User: What surface does this 65-residue minibinder cover on the DUF4262 domain-containing protein from Capnocytophaga sp. oral taxon 326?

Target: MANQYINKLTSDIEKYGFGVIMVPQTDYLPSFAYTVGLWKSYKHPELITLGMPIDILHTILNTVAFEGVKKGKSIEIGKNYRGVLEKHPVQFLTVDKRNIPDYFGQAINYYQTADFPALQLIWPDDKGGIPL

Starting binder: MDEFDEKIEELLRKLKRRAERRLERYEREHGRRPYSYRPVPRRRARPYYPIEFYIDFDEALLLLQ

A model of the two together, with the target as the first chain:
Amino acid sequence: MANQYINKLTSDIEKYGFGVIMVPQTDYLPSFAYTVGLWKSYKHPELITLGMPIDILHTILNTVAFEGVKKGKSIEIGKNYRGVLEKHPVQFLTVDKRNIPDYFGQAINYYQTADFPALQLIWPDDKGGIPL
Amino acid sequence: MDEFDEKIEELLRKLKRRAERRLERYEREHGRRPYSYRPVPRRRARPYYPIEFYIDFDEALLLLQ
């Protein structure tokens, strides 16, 4: 089971340049999803996003990876991007290195280190505010 | 654009439509969009562990309902 899962992820990183890991909600964390492979394949930070059902988060990260990262687009921190969610802009923030070990478990397993950059995708609330 | 890239674009388009329908339903039912989160403090994030799982992109439309 674990070996098949790891081999499939590794194979898909070779095939697509990245894979997306999904983590369902727990008592202490919202659901989240993150990428593995963007740093190796494109020298682009890994991506994480939290707070929606995991299938939506999976779609969000695949959208950014296929329509942005693989096409050579770069991400500017704090800039509003459209086209990821139909009705809402998104922004990206730098992930603090101290948070990488707690969230990016399969990326750490793949790279054999936590030494890689990451960005978090966020969206505004109903009043247009971005979480601090 | 080759056949592989066309398949990816088609699948992604379908996934995006499904995600938007789910998000619209969520907003209708709750009267708000889902909250976007900051990274949680690590000490409180420690009780571990969830099921992590990976689904091949080709299978995502079928397997993620």
């Amino acid at each position: 089971m674990a070996n098949q899962y790891i081999n499939k992820l590794t194979s898909d990183i070779e095939k697509y340049g990245f894979g997306v890991i999904m983590v369902p909600q727990t008592d202490y964390l919202p659901s989240f999803a993150y990428t593995v492979g963007l740093w190796k394949s494109y020298k682009h930070p890994e991506l994480i996003t939290l707070g929606m059902p995991i299938d939506i988060l999976h779609t969000i990260l695949n959208t950014v990876a296929f329509e942005g990262v693989k096409k050579g687009k770069s991400i500017e921190i704090g800039k509003n991007y459209r086209g990821v969610l139909e009705k809402h802009p998104v922004q990206f923030l730098t992930v603090d290195k101290r948070n990488i070990p707690d969230y990016f478990g399969q990326a750490i397993n793949y790279y054999q280190t936590a030494d890689f950059p990451a960005l978090q995708l966020i969206w505004p609330d109903d009043k247009g505010g971005i979480p601090l | 654009m080759d056949e592989f890239d066309e398949k990816i674009e088609e699948l992604l388009r379908k996934l995006k439509r499904r995600a938007e329908r789910r998000l619209e339903r969520y907003e209708r039912e709750h009267g708000r969009r889902p909250y976007s989160y900051r990274p949680v403090p690590r000490r409180r994030a420690r009780p571990y562990y969830p099921i992590e799982f990976y689904i091949d992109f080709d299978e995502a439309l079928l397997l993620l309902q």

Reply: Its first helix lies along the target helix bearing Thr59 and Thr63. A long loop passes target Trp123 and the Met22 strand, and a second helix meets target Tyr16. Every structure and binding effect here is computed rather than measured.

User: Is L15Y+R33K+R38D+P39A harmful or helpful to the complex?

Reply: Very harmful, by prediction. Binder Arg33 normally hydrogen-bonds to target His88 and pairs with Asp126. Lysine may not sustain that network, but this variant has no reliable pose to check.

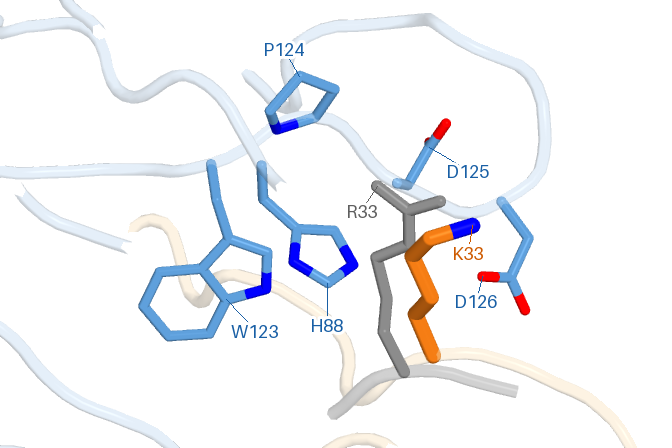
R33K beside target His88 and Asp126, with the old side chain gray, the new orange and target residues blue. Each close-up shows one of several predicted models, with close polar atoms joined by dashes; the text goes by what most predictions agree on, which may be fewer bonds.

User: What's the effect of L15M+E20R+V40E+D56S on binding?

Reply: Neutral, as modelled, so the start remains the working design. Binder Arg20 turns a like-charge pairing with target Glu86 into a salt bridge, and binder Met15 reaches target Asn62. Position 40 loses target Leu29, so gains and losses may cancel.

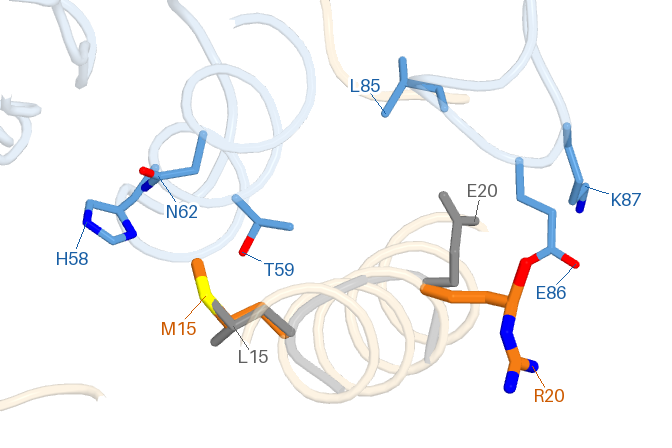
E20R and L15M with target Thr59, Asn62 and Glu86.

User: Could K16H+Y37F+R38F+R44Y cost the binder some of its grip?

Reply: Yes, the predicted grip loosens sharply, leaving no dependable pose. Mostly uncharged histidine probably forfeits binder Lys16's salt bridge to target Glu67, though any of these mutations could contribute.

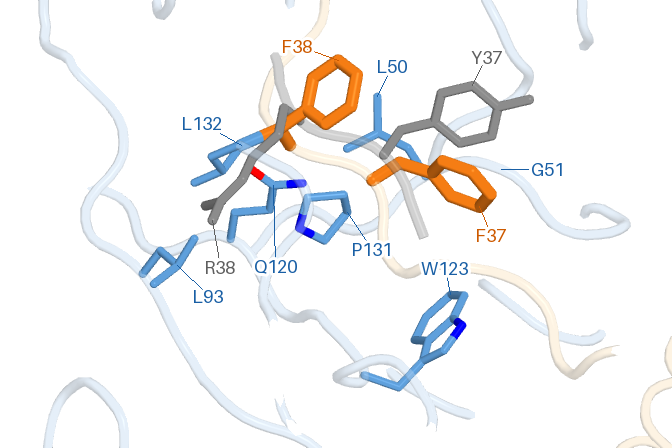
Y37F and R38F with target Gly51, Gln120, Pro131 and Leu132.

User: Does I8K+P34V+R38I+F57N harm or help?

Reply: It greatly harms predicted binding, and the binder's placement becomes uncertain. Binder Ile8 and Phe57 ordinarily rest against target Tyr16 and Phe66, an aromatic patch that polar replacements may suit poorly.

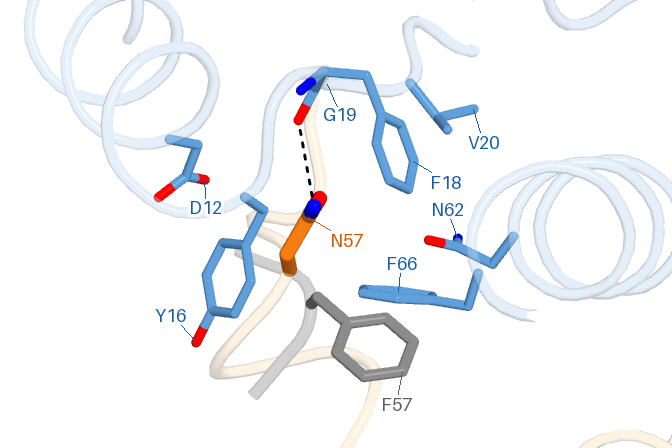
F57N with target Tyr16, Asn62 and Phe66.

User: How does E20P+L64F affect binding?

Reply: Negatively, by a wide computed margin. Proline may disrupt the first helix, while phenylalanine may crowd binder Leu64's site against target Met22, Asp55 and His58. No trustworthy pose supports either inference.

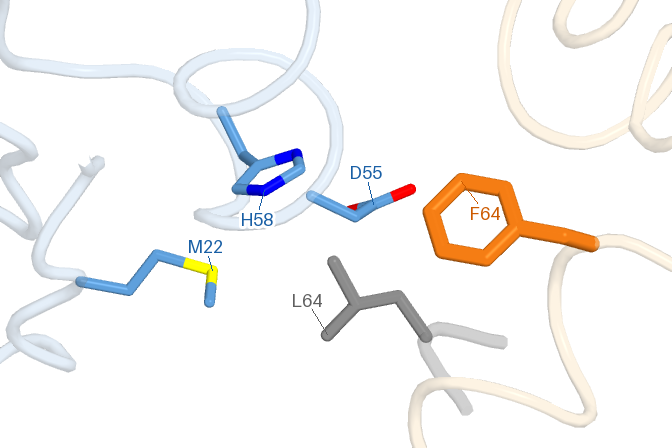
L64F, overlaid on the earlier pose, with target Met22, Asp55 and His58.

User: Could L12W+R42K+P47M+L64N loosen the grip?

Reply: Yes, the expected grip is far weaker, with no settled pose. Tryptophan may be too bulky where binder Leu12 meets target Asn62, Thr63 and Glu67, and position 64 loses its hydrophobic side chain.

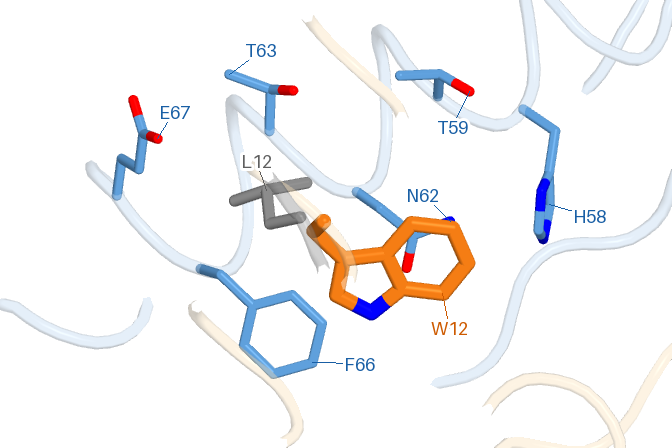
L12W with target Asn62, Thr63 and Glu67.

User: Is L12F+E24I harmful or helpful?

Reply: Strongly harmful in the prediction, again without a clear placement. Another ring replaces binder Leu12, suggesting limited room, but isoleucine also cannot keep binder Glu24's salt bridge to target Lys87.

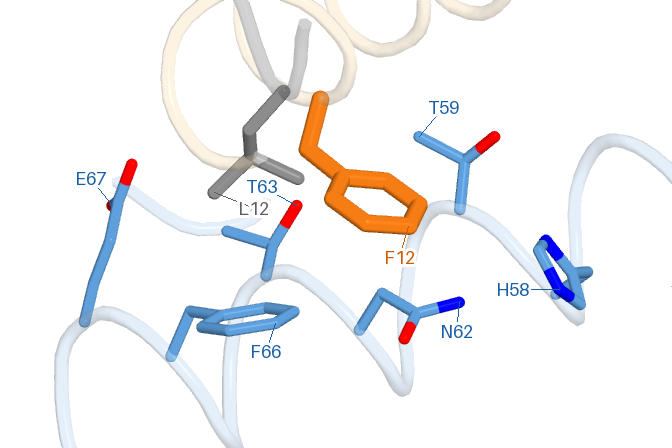
L12F with target Asn62, Thr63 and Phe66.

User: What's the effect of R46M+D56K?

Reply: Positive, as computed, and this becomes the working design. Binder Lys56 lies against target Lys8 and Asp12, plausibly relieving repulsion between the old aspartate and Asp12. Binder Met46 trades a salt bridge with target Asp102 for packing against it and Tyr28. Either mutation could be responsible.

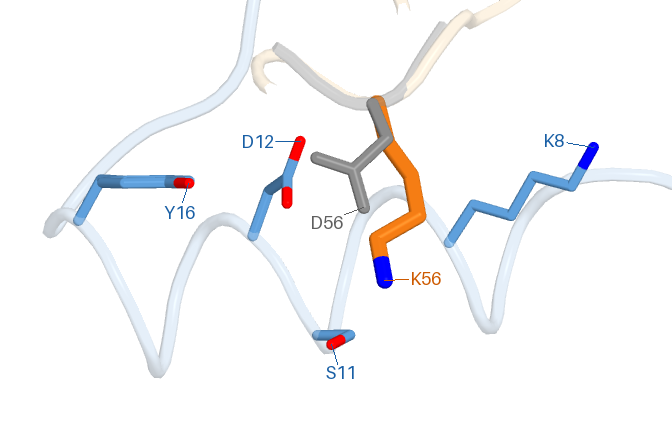
D56K with target Lys8 and Asp12.

User: Could Y26W+V40F+P50G+F53L cost some grip?

Reply: No, the predicted grip tightens, and all four join the working design. Binder Trp26 reaches target Pro53, where tyrosine had no steady contact, and binder Leu53 keeps the backbone hydrogen bond to target Met22. Positions 40 and 50 lose most of their contact. Tryptophan's broader ring may compensate, but the contacts don't fully explain the gain.

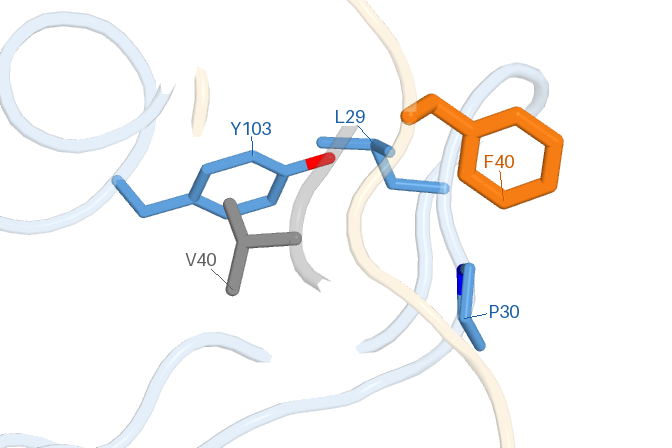
V40F with target Leu29, Pro30 and Tyr103, the old binder overlaid on the new pose.

User: Does Y37L+F40Y+I51T+F57L help or harm the complex?

Reply: It badly harms the modelled complex. Binder Leu37 loses target Leu50 and Gly51, while binder Leu57 loses target Tyr16 and a backbone hydrogen bond to Asp12. Leucine may lack the reach of the rings it replaces.

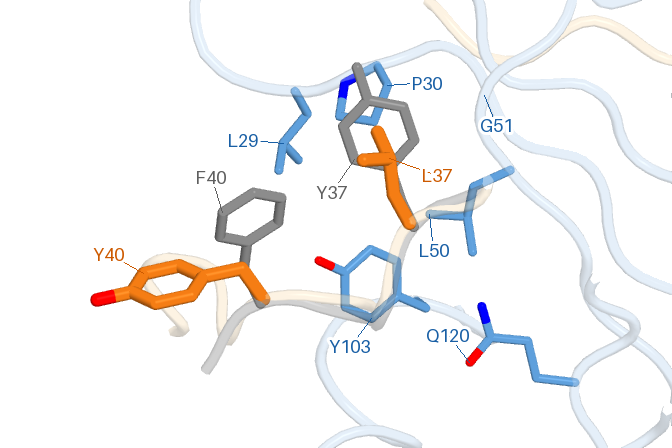
Y37L and F40Y with target Pro30, Leu50, Gly51 and Tyr103.

User: How would you sum up R44Y+P47E?

Reply: Very negative for predicted binding, with no credible pose. Binder Arg44 has no steady partner, whereas binder Pro47 touches target Tyr28, so losing proline's packing and stiffness may matter.

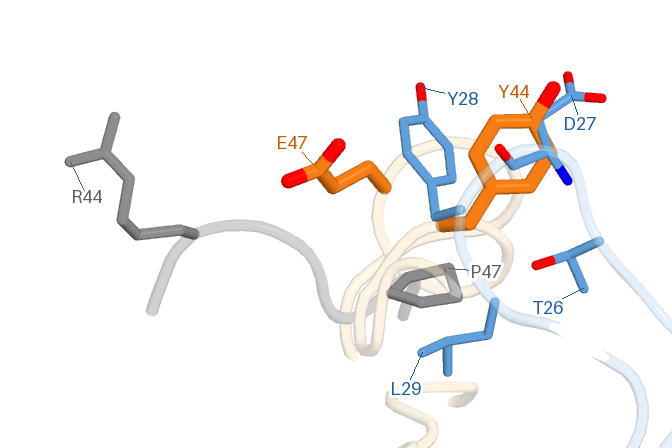
P47E and R44Y, overlaid on the earlier pose, with target Asp27 and Tyr28.

User: Could L12Y+R38K+F40Y+L53N weaken the hold?

Reply: Yes, the computed hold weakens greatly, and the pose is unresolved. A ring at binder position 12 may again be too large, and asparagine may poorly replace binder Leu53 against target Pro24.

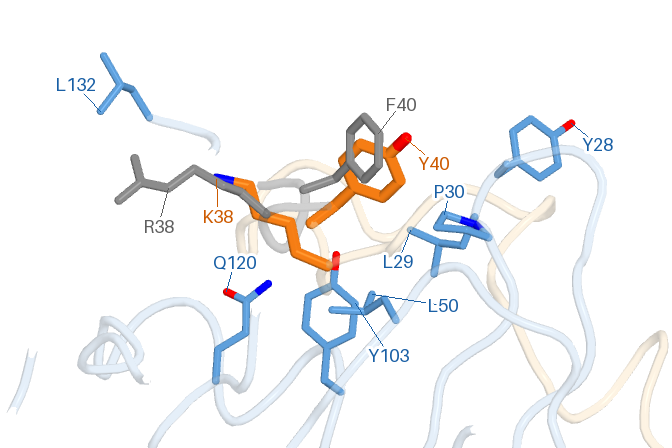
F40Y and R38K, overlaid on the earlier pose, with target Tyr103 and Leu132.

User: Is A45R+K56D harmful or helpful?

Reply: Harmful, by prediction. Binder Asp56 forms a salt bridge with target Lys8 but again sits near negative Asp12. Binder position 45 has no steady contact before or after, so repulsion at 56 is the likelier cause.

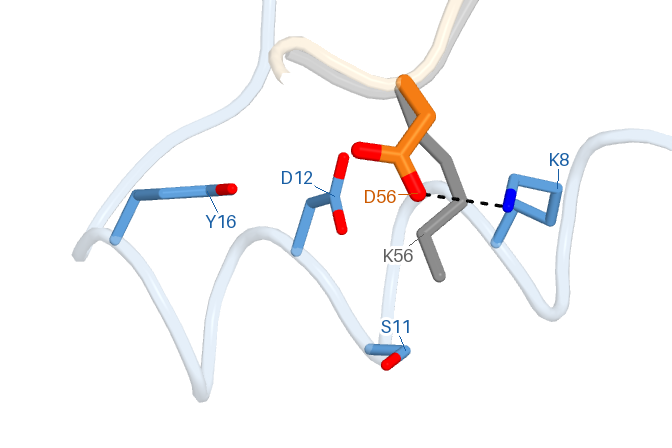
K56D with target Lys8 and Asp12.

User: What does R33S+Y37L+P39V+R42G do to binding?

Reply: Weakens it, severely, in the prediction, and no convincing pose emerges. Serine is probably too short for binder Arg33's network with target His88 and Trp123 through Asp126, though binder Tyr37 also loses its ring.

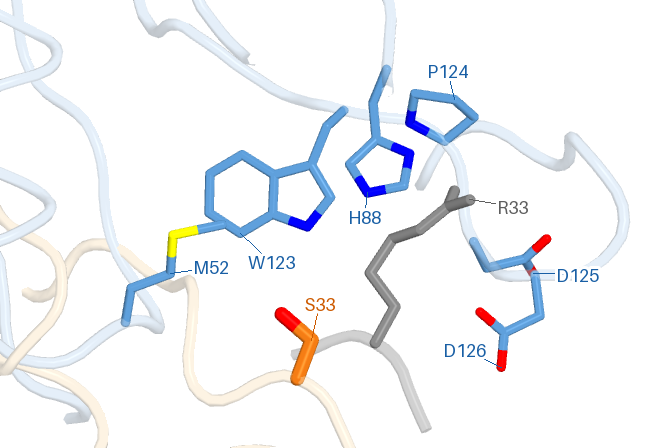
R33S, overlaid on the earlier pose, with target His88, Trp123 and Asp126.

User: Could F4Q+K16H+E27L+P41K cost the binder some grip?

Reply: Yes, the modelled grip loosens. Binder His16 hydrogen-bonds to target Val84's backbone but gives up Thr59 and the Glu67 salt bridge. Binder Gln4 only grazes target Lys15 and Tyr16, where phenylalanine packed. Both losses may contribute.

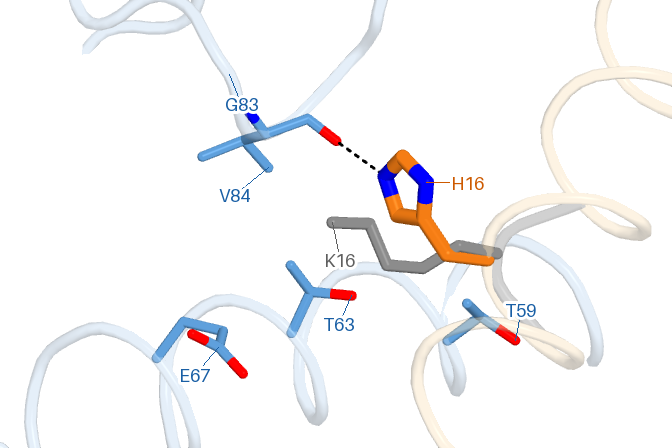
K16H with target Thr63, Glu67 and Val84.

User: Is S36L+F57M helpful or harmful?

Reply: Very harmful, as computed, with the placement in doubt. Leucine cannot make binder Ser36's side-chain hydrogen bond to target Trp123's backbone, and methionine may fit target Tyr16 and Phe66 less well than a ring.

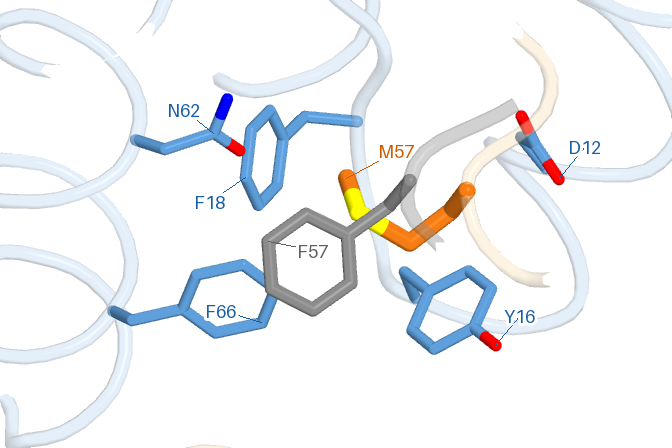
F57M with target Tyr16, Asn62 and Phe66.

User: Which design comes out best, and what does this target want?

Reply: The working design carrying Y26W+V40F+R46M+P50G+F53L+D56K is predicted to bind far better than the start, with a confidently modelled interface.

Final binder: MDEFDEKIEELLRKLKRRAERRLERWEREHGRRPYSYRPFPRRRAMPYYGIELYIKFDEALLLLQ

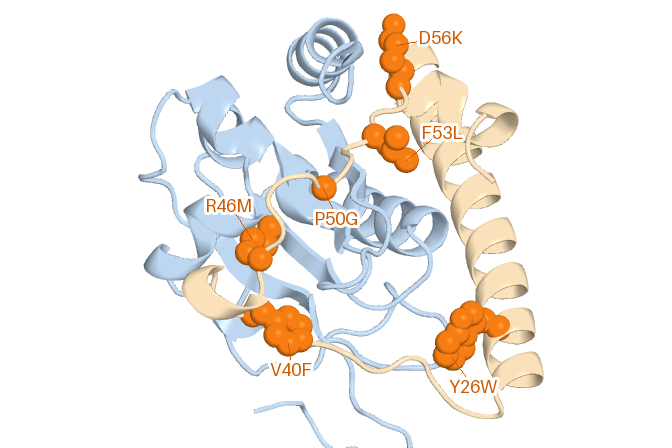
The final complex, with the target pale blue, the binder pale orange and side chains that differ from the start as orange spheres.

The predictions favor a first helix with Phe4 and Ile8 against target Tyr16, Leu12 against target Thr63, Lys16 paired with target Glu67, and Trp26 on target Pro53.

In the binder's loop, they favor long, positive Arg33 by target Asp126, small, polar Ser36 by target Trp123, aromatic Tyr37 by target Leu50, and lysine at 56 by target Asp12. Binder Glu52 hydrogen-bonds to target Tyr34 and Gln106, and binder Tyr54 to target Asp12, though neither is varied. In the second helix, aromatic Phe57 suits target Tyr16 and Phe66.

Because the mutations come in groups, each preference is an inference. On that footing, the predictions favor avoiding rings at binder position 12, proline within the first helix, a negative charge at 56, and the loss of binder Arg33 or the rings at 37 and 57.